Scientist: The target is a Roadblock/LAMTOR2 domain-containing protein from Thermoproteaceae.

Target sequence: MGISLVIYVSPDKKVVEKTLQTELKRIMLSELIDGEVIIGAAIIDSNGIPLIYHIPNTLTVKSLKNLLSLIEFVDHTAKINDDLLGPYQYLIIRFSNFKIAFFEMGSKGWLMVFVNPVWHVENVMSKIKQFMLKVQRMI

Starting minibinder sequence: DPNVRNVLVILTDEKDGSILFIPIENFRLGSTRIVRVQFAGFNLELRMHLREDGTVESTLRDLDAQ

A model of the two together, with the target as the first chain:
Amino acid sequence: MGISLVIYVSPDKKVVEKTLQTELKRIMLSELIDGEVIIGAAIIDSNGIPLIYHIPNTLTVKSLKNLLSLIEFVDHTAKINDDLLGPYQYLIIRFSNFKIAFFEMGSKGWLMVFVNPVWHVENVMSKIKQFMLKVQRMI
Amino acid sequence: DPNVRNVLVILTDEKDGSILFIPIENFRLGSTRIVRVQFAGFNLELRMHLREDGTVESTLRDLDAQ
Repeated sequence: MGISLVIYVSPDKKVVEKTLQTELKRIMLSELIDGEVIIGAAIIDSNGIPLIYHIPNTLTVKSLKNLLSLIEFVDHTAKINDDLLGPYQYLIIRFSNFKIAFFEMGSKGWLMVFVNPVWHVENVMSKIKQFMLKVQRMI
Repeated sequence: DPNVRNVLVILTDEKDGSILFIPIENFRLGSTRIVRVQFAGFNLELRMHLREDGTVESTLRDLDAQ
């Protein structure tokens, strides 16, 4: 059948969660982040906790939390207007040193993607969407 | 509850390296779980029995095979 199967069993939910997070980060580094266009990414759960991330050295976990506060405000405001404008799909904010794209992953949290500002985020939208589909099946 | 386990199922398509993770919470010792999923172009059934000693006996089959 060409399918391999591995099953992990633990009484400790944290061990299973860490295994999943390790594999998510490997996929992020191998399939999403290329170092030229997409220079960083972060997955943040529905409670606002960064689960896994690879971000530029000039940024910290505090930077992610500050960005999350901004996104939560925009998300709330956009959802008030869903009936008039339709559901929003993503947000792109350009800072002088980065473009940051934000994607809601339903009830599972948020994806932040850090893009080199010389590139259009739309050029990598297909890659980002493919990664999001994989993550949503994993978490 | 000391009688449950947390389980992570990892399926890998050997052709292209695609991976599917299936977390299963609250899997009771001594019980059987059946998971049906479409993956790698197959309609799969994964049957798992979690023994009292914490080990898993499993079978994976293609539901569309005869």

Colleague: Every structure and binding effect discussed here is predicted by computation, not measured.

Scientist: The first design carries E14I. What does the binder's E14 touch, and how does the edit fare?

Colleague: E14 sits in a loop, forms a backbone hydrogen bond with target G2, and rests against G2, I3 and S4. The edit is computed to be neutral, so the parent sequence stays. Isoleucine keeps the same contacts, which suggests that the backbone matters more here than the charge.

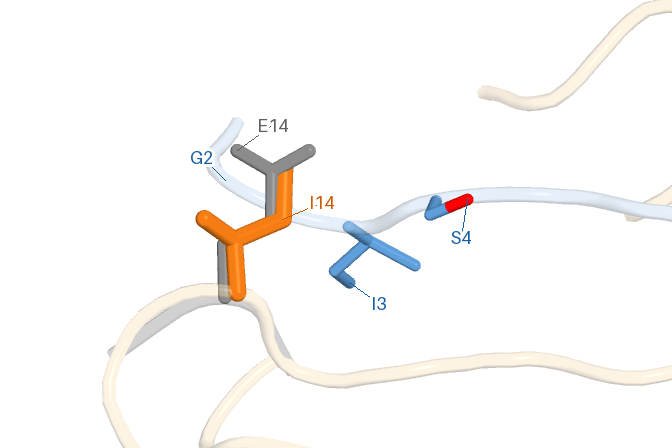
Binder edit E14I beside target G2, I3 and S4, with the old side chain gray, the new one orange and target residues blue. Throughout, dashed lines are the polar contacts of just the one model drawn; the text goes by what most predictions agree on, which may be fewer bonds.

Scientist: What about reversing a charge with R5E?

Colleague: Binder R5, also in a loop, lies against target V9, S10 and P11. The calculation is indifferent, and the edit is not kept. Glutamate still touches target V9 and hydrogen-bonds to S10. Elsewhere, binder L8 trades target L20 for Y8, and binder E25 loses its salt bridge to target K13. The gains and losses may cancel.

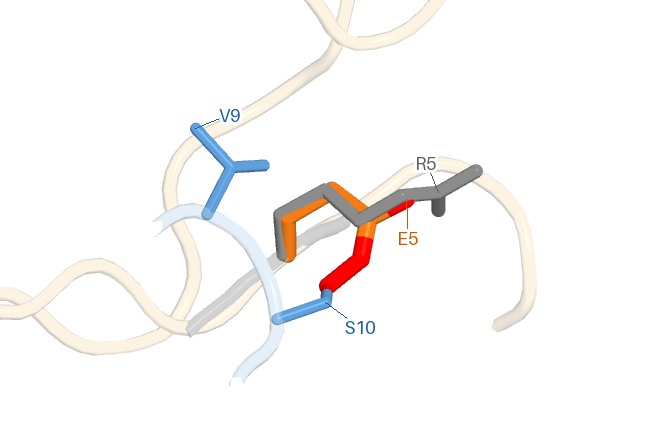
R5E near target V9 and S10, with the old binder laid onto the new pose.

Scientist: And R5Y, putting a ring against that same patch?

Colleague: It too is computed to be about level with the parent sequence, which stands. Tyrosine covers target V9, S10 and P11 as arginine does, and binder V56 picks up target V9. Position 5 seems tolerant of very different side chains.

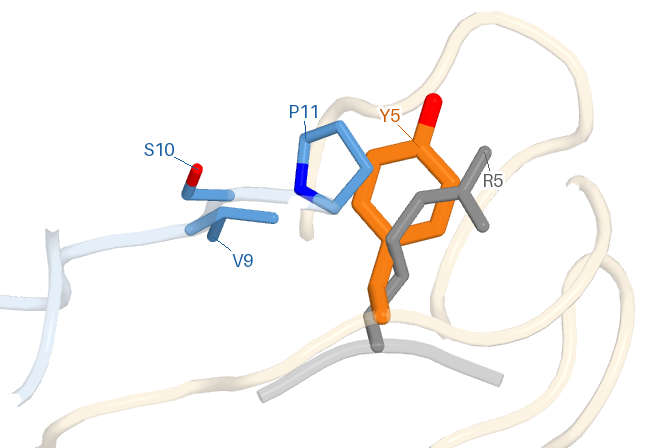
R5Y with target V9, S10 and P11.

Scientist: How does V56T do?

Colleague: V56, on the binder's fifth strand, contacts target I7. The edit is neither favored nor disfavored by the calculation, so valine remains. Threonine only grazes target I7 and V9, while binder D62 gains a contact with target M1. The valine's hydrophobic contact apparently contributes little, or its loss is offset.

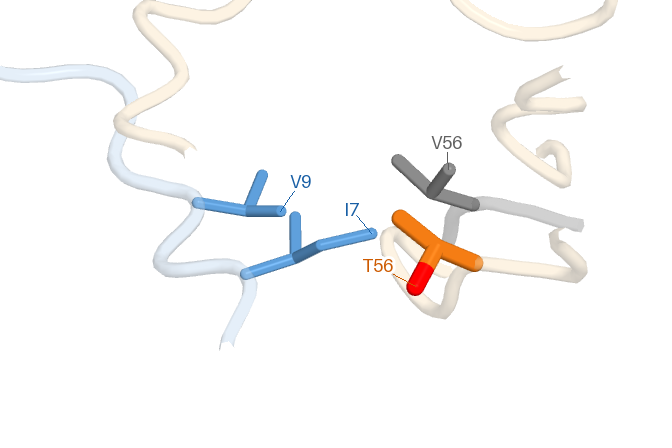
V56T beside target I7 and V9.

Scientist: What happens with F21L?

Colleague: F21, on the binder's second strand, meets the target's helices at L20, E23 and M138. The calculation favors this edit, and the design becomes the parent sequence. Leucine keeps those partners and adds target L24 and I27. Its neighbors engage too: binder L20 and P23 reach target M138, and binder I19 makes a hydrogen bond involving backbone with target K134. A smaller, branched side chain probably fits between the helices better than a flat ring, letting the whole strand settle against them.

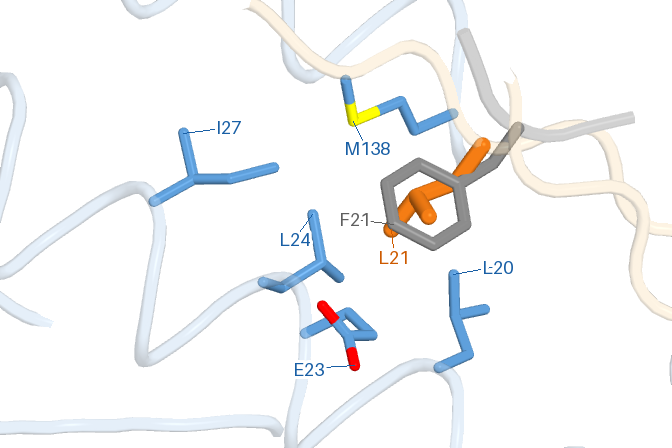
F21L among target L20, E23, L24, I27 and M138.

Scientist: What about L8F+V37Y+A40R together?

Colleague: Binder L8, on the first strand, pairs its backbone with target Y8 and touches T19 and L20. V37, on the third strand, just brushes target R137, and the loop residue A40 contacts target I3. The combination is computed to be unfavorable and is dropped. It yields no reliable binding pose, so there are no new contacts to interpret. All three side chains grow, making crowding plausible, but no single edit can be blamed.

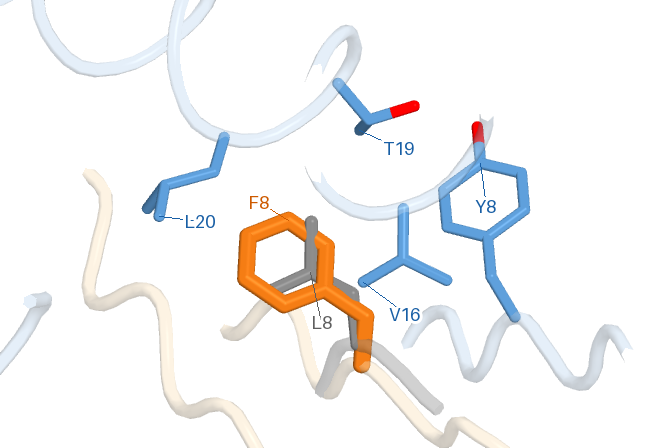
The L8F edit of this design, with target Y8, V16, T19 and L20.

Scientist: Where does N6R lead?

Colleague: N6, on the binder's first strand, has a backbone hydrogen bond with target S10 and lies against K13 and V16. The edit is disfavored by the calculation and is not carried forward. Arginine keeps those contacts and forms a salt bridge with target E17, but it also brings positive charge close to K13. Binder L21 loses target L24, and binder F39 loses target I3. Repulsion and poorer packing may outweigh the salt bridge.

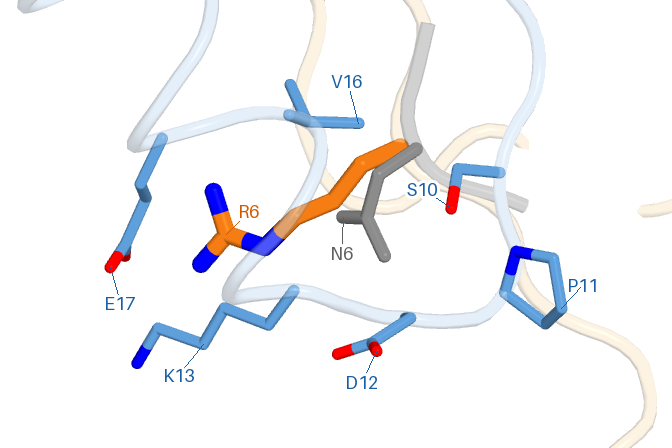
N6R with target S10, P11, D12, K13, V16 and E17.

Scientist: And if it comes as N6R+L21F+P23F?

Colleague: Besides N6 and its contacts, that replaces binder L21, which nestles among target L20, E23, L24, I27 and M138, and binder P23, which touches M138. This design is computed to be strongly unfavorable, and the parent sequence holds. The prediction cannot place the binder with confidence. Arginine at 6 and phenylalanine at 21 each fare worse in separate comparisons, so both may contribute, while the effect of P23F is unknown.

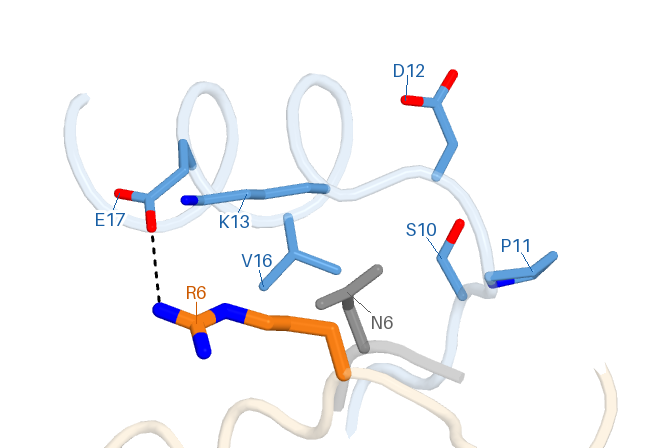
The N6R edit of this design, with target S10, P11, D12, K13, V16 and E17.

Scientist: How about R5W+I10S+Q38P?

Colleague: Binder R5 now contacts target V9 and P11. I10, on the first strand, pairs its backbone with target V6 and leans on Y8. Q38, on the third strand, has a hydrogen bond involving backbone with target R137. The set is computed to be favorable, and all three edits enter the parent sequence.

Tryptophan spans target V9, S10 and P11. Serine keeps the backbone bond but leaves target Y8, which binder L8 now touches. Proline makes no lasting target contact. Binder E14 swaps its packing against target S4 for a hydrogen bond, and binder V56 gains target V9. The paired strands may sit together more comfortably, but this design alone cannot apportion the credit.

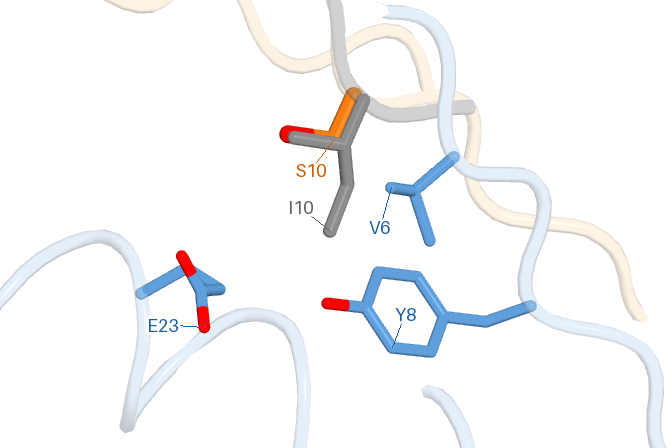
The I10S edit of this design, with target V6, Y8 and E23.

Scientist: What does F27I do?

Colleague: Binder F27 is in a loop, without any consistent target contact. The computed outcome is essentially unchanged, and phenylalanine stays. Isoleucine does not engage the target either. Binder I19 gains a hydrogen bond to target E31, and binder E25 forms a salt bridge with target K13 while approaching the like-charged E17, with no net benefit.

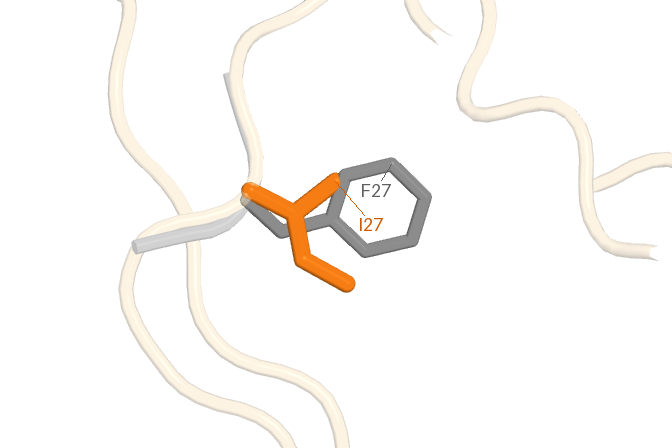
F27I, with no target residue close enough to be drawn.

Scientist: And V9W in the binder?

Colleague: That valine, on the first strand, only skims target L5, V6 and I7. The calculation disfavors the edit, so it is discarded. Tryptophan does make fuller contact with target L5 and I7, and binder L60 reaches target I3. Those contacts do not explain the result. Perhaps the large ring strains the binder's own packing.

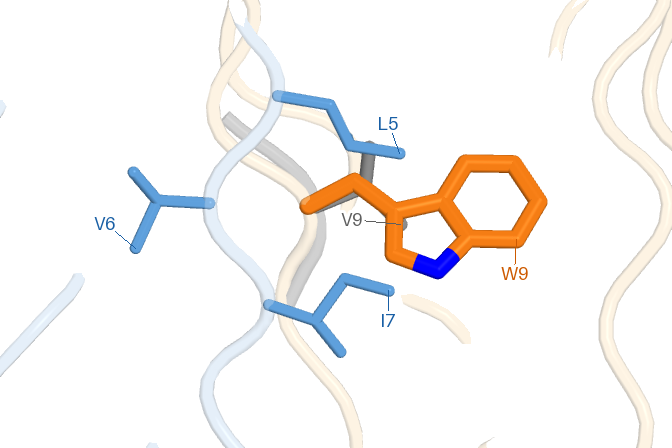
V9W beside target L5, V6 and I7.

Scientist: What comes of L8V?

Colleague: Binder L8 pairs with the backbone of target Y8 and now touches Y8, T19 and L20. Shortening it is computed to be unfavorable, and leucine stays. Valine keeps the backbone bond and target L20, and picks up V16, but it loses side-chain contact with Y8 and T19. Binder L21 also loses target L24. Valine is probably too short to fill the space between the target's strand and helix.

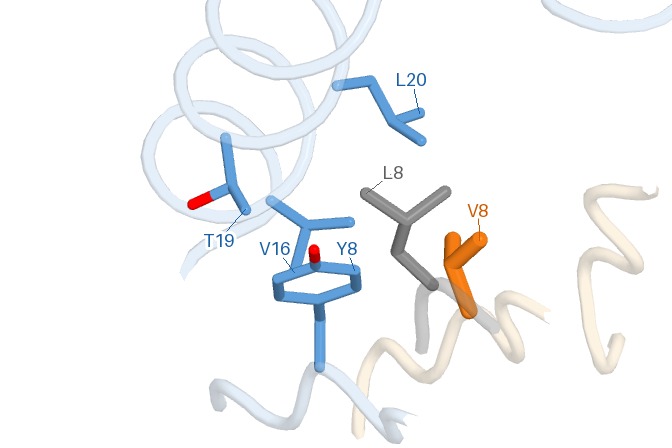
L8V with target Y8, V16, T19 and L20.

Scientist: And L8K, with a longer, charged side chain facing those same residues?

Colleague: That is strongly disfavored by the calculation and is not kept. The pose shifts, and lysine retains its backbone bond and contact with target Y8 but leaves T19 and L20. Binder N6 loses a hydrogen bond to target S10, along with its contacts to K13 and V16. The site likely resists burying a charge. Together with valine, this suggests a need for both hydrophobicity and reach.

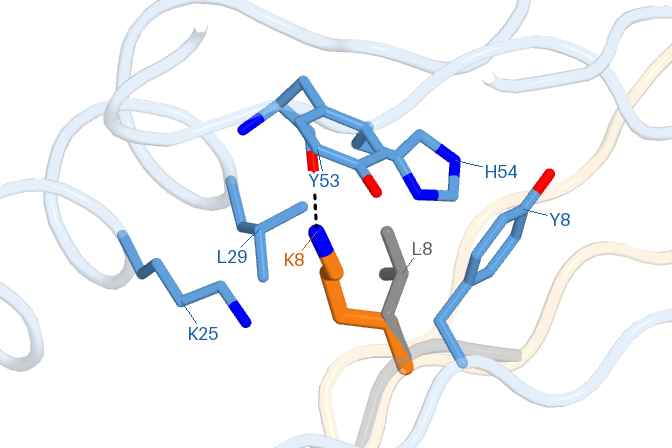
L8K with target Y8, K25, L29, Y53 and H54, the old binder laid onto the new pose.

Scientist: How does I22V fare?

Colleague: I22 lies on the binder's second strand and has no persistent contact with the target. The edit is favored by the calculation and joins the parent sequence. Valine has no such contact either, so the effect looks indirect. Binder L20 gains target K134, and hydrogen bonds involving backbone link binder I19 to target E31 and binder P38 to target R137. Binder A40 loses target I3. Trimming this side chain may help the sheet sit against the target's helices.

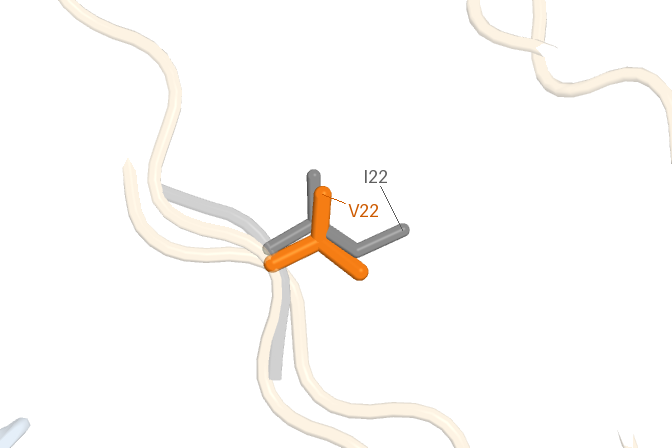
I22V, with no target residue near enough to be drawn.

Scientist: What about V9D?

Colleague: Binder V9 still only skims target L5, V6 and I7. The edit is computed to be unfavorable, leaving the parent sequence as it is. Aspartate touches them just as lightly. Binder A40 and L60 gain target I3, while binder L20 loses target R137. Aspartate is a poor strand former and puts charge beside hydrophobic residues. Since tryptophan also fares worse, a compact, nonpolar, strand-forming residue seems to suit this position.

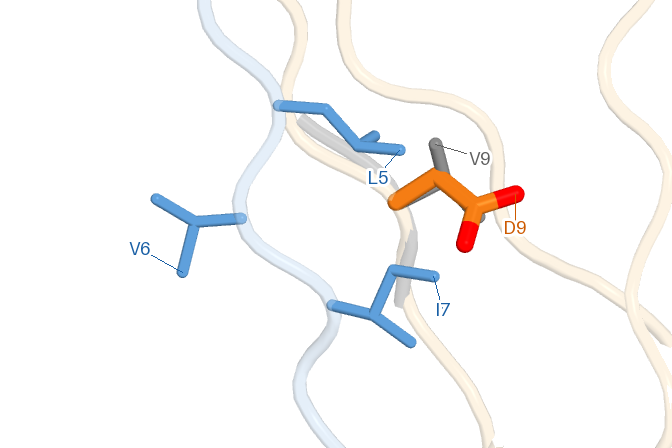
V9D beside target L5, V6 and I7.

Scientist: And S10I, restoring the starting residue?

Colleague: Binder S10 holds target V6 through a backbone hydrogen bond. The calculation strongly disfavors the reversal, so serine remains. Isoleucine keeps that bond and touches target Y8 and E23, but binder L8 loses target Y8 and binder E14 loses its hydrogen bond to target S4. Both interactions appear when serine comes in, so the bulkier residue probably hinders its neighbors. This isolates position 10 and suggests that I10S contributes to the gain of the earlier triple edit.

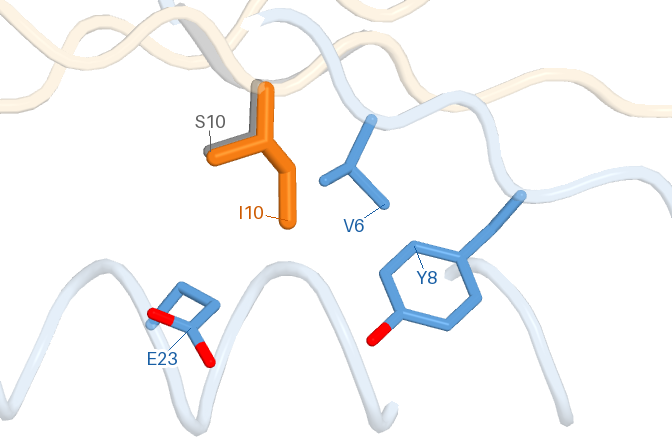
S10I with target V6, Y8 and E23.

Scientist: Which design is best overall?

Colleague: The one carrying R5W+I10S+F21L+I22V+Q38P. It is strongly favored by the calculation over the starting sequence, and its interface is predicted with confidence.

Final sequence: DPNVWNVLVSLTDEKDGSILLVPIENFRLGSTRIVRVPFAGFNLELRMHLREDGTVESTLRDLDAQ

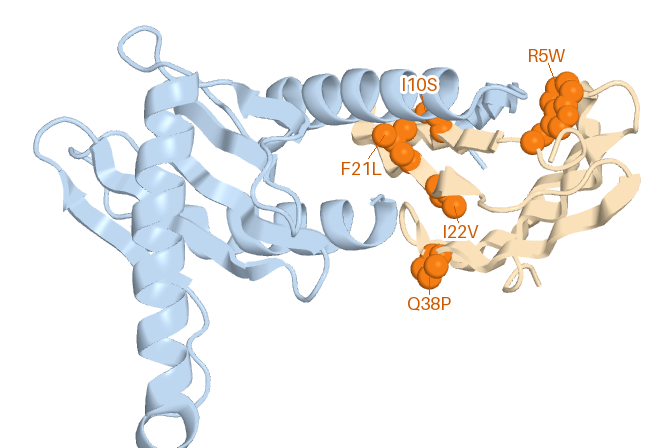
The whole final complex, with the target pale blue, the binder pale orange and side chains that differ from the start as orange spheres.

Scientist: So what does this target want from a binder?

Colleague: The predictions favor a strand that pairs with the target's N-terminal segment, with binder positions 6, 8, 10, 12 and 14 bonding to the backbone of target S10, Y8, V6, S4 and G2. Along it, they favor neutral asparagine over arginine at 6, leucine at 8, compact valine at 9 and small serine at 10.

On the binder's second strand, leucine at 21 fits between the target's helices, flanked by contacts from I19, L20 and P23, and valine is preferred to isoleucine at 22. Hydrophobic binder residues L11, F39, F42, L44, L46 and M48 cover target M1, I3, L5 and I7, though their importance is untested. Binder positions 5, 14, 27 and 56 tolerate the single edits tried.

The predictions argue against positive charge beside target K13, a short or charged residue at binder position 8, bulk or charge at 9, isoleucine at 10 and phenylalanine at 21. Added contacts count for little when they disturb the fit of neighboring residues.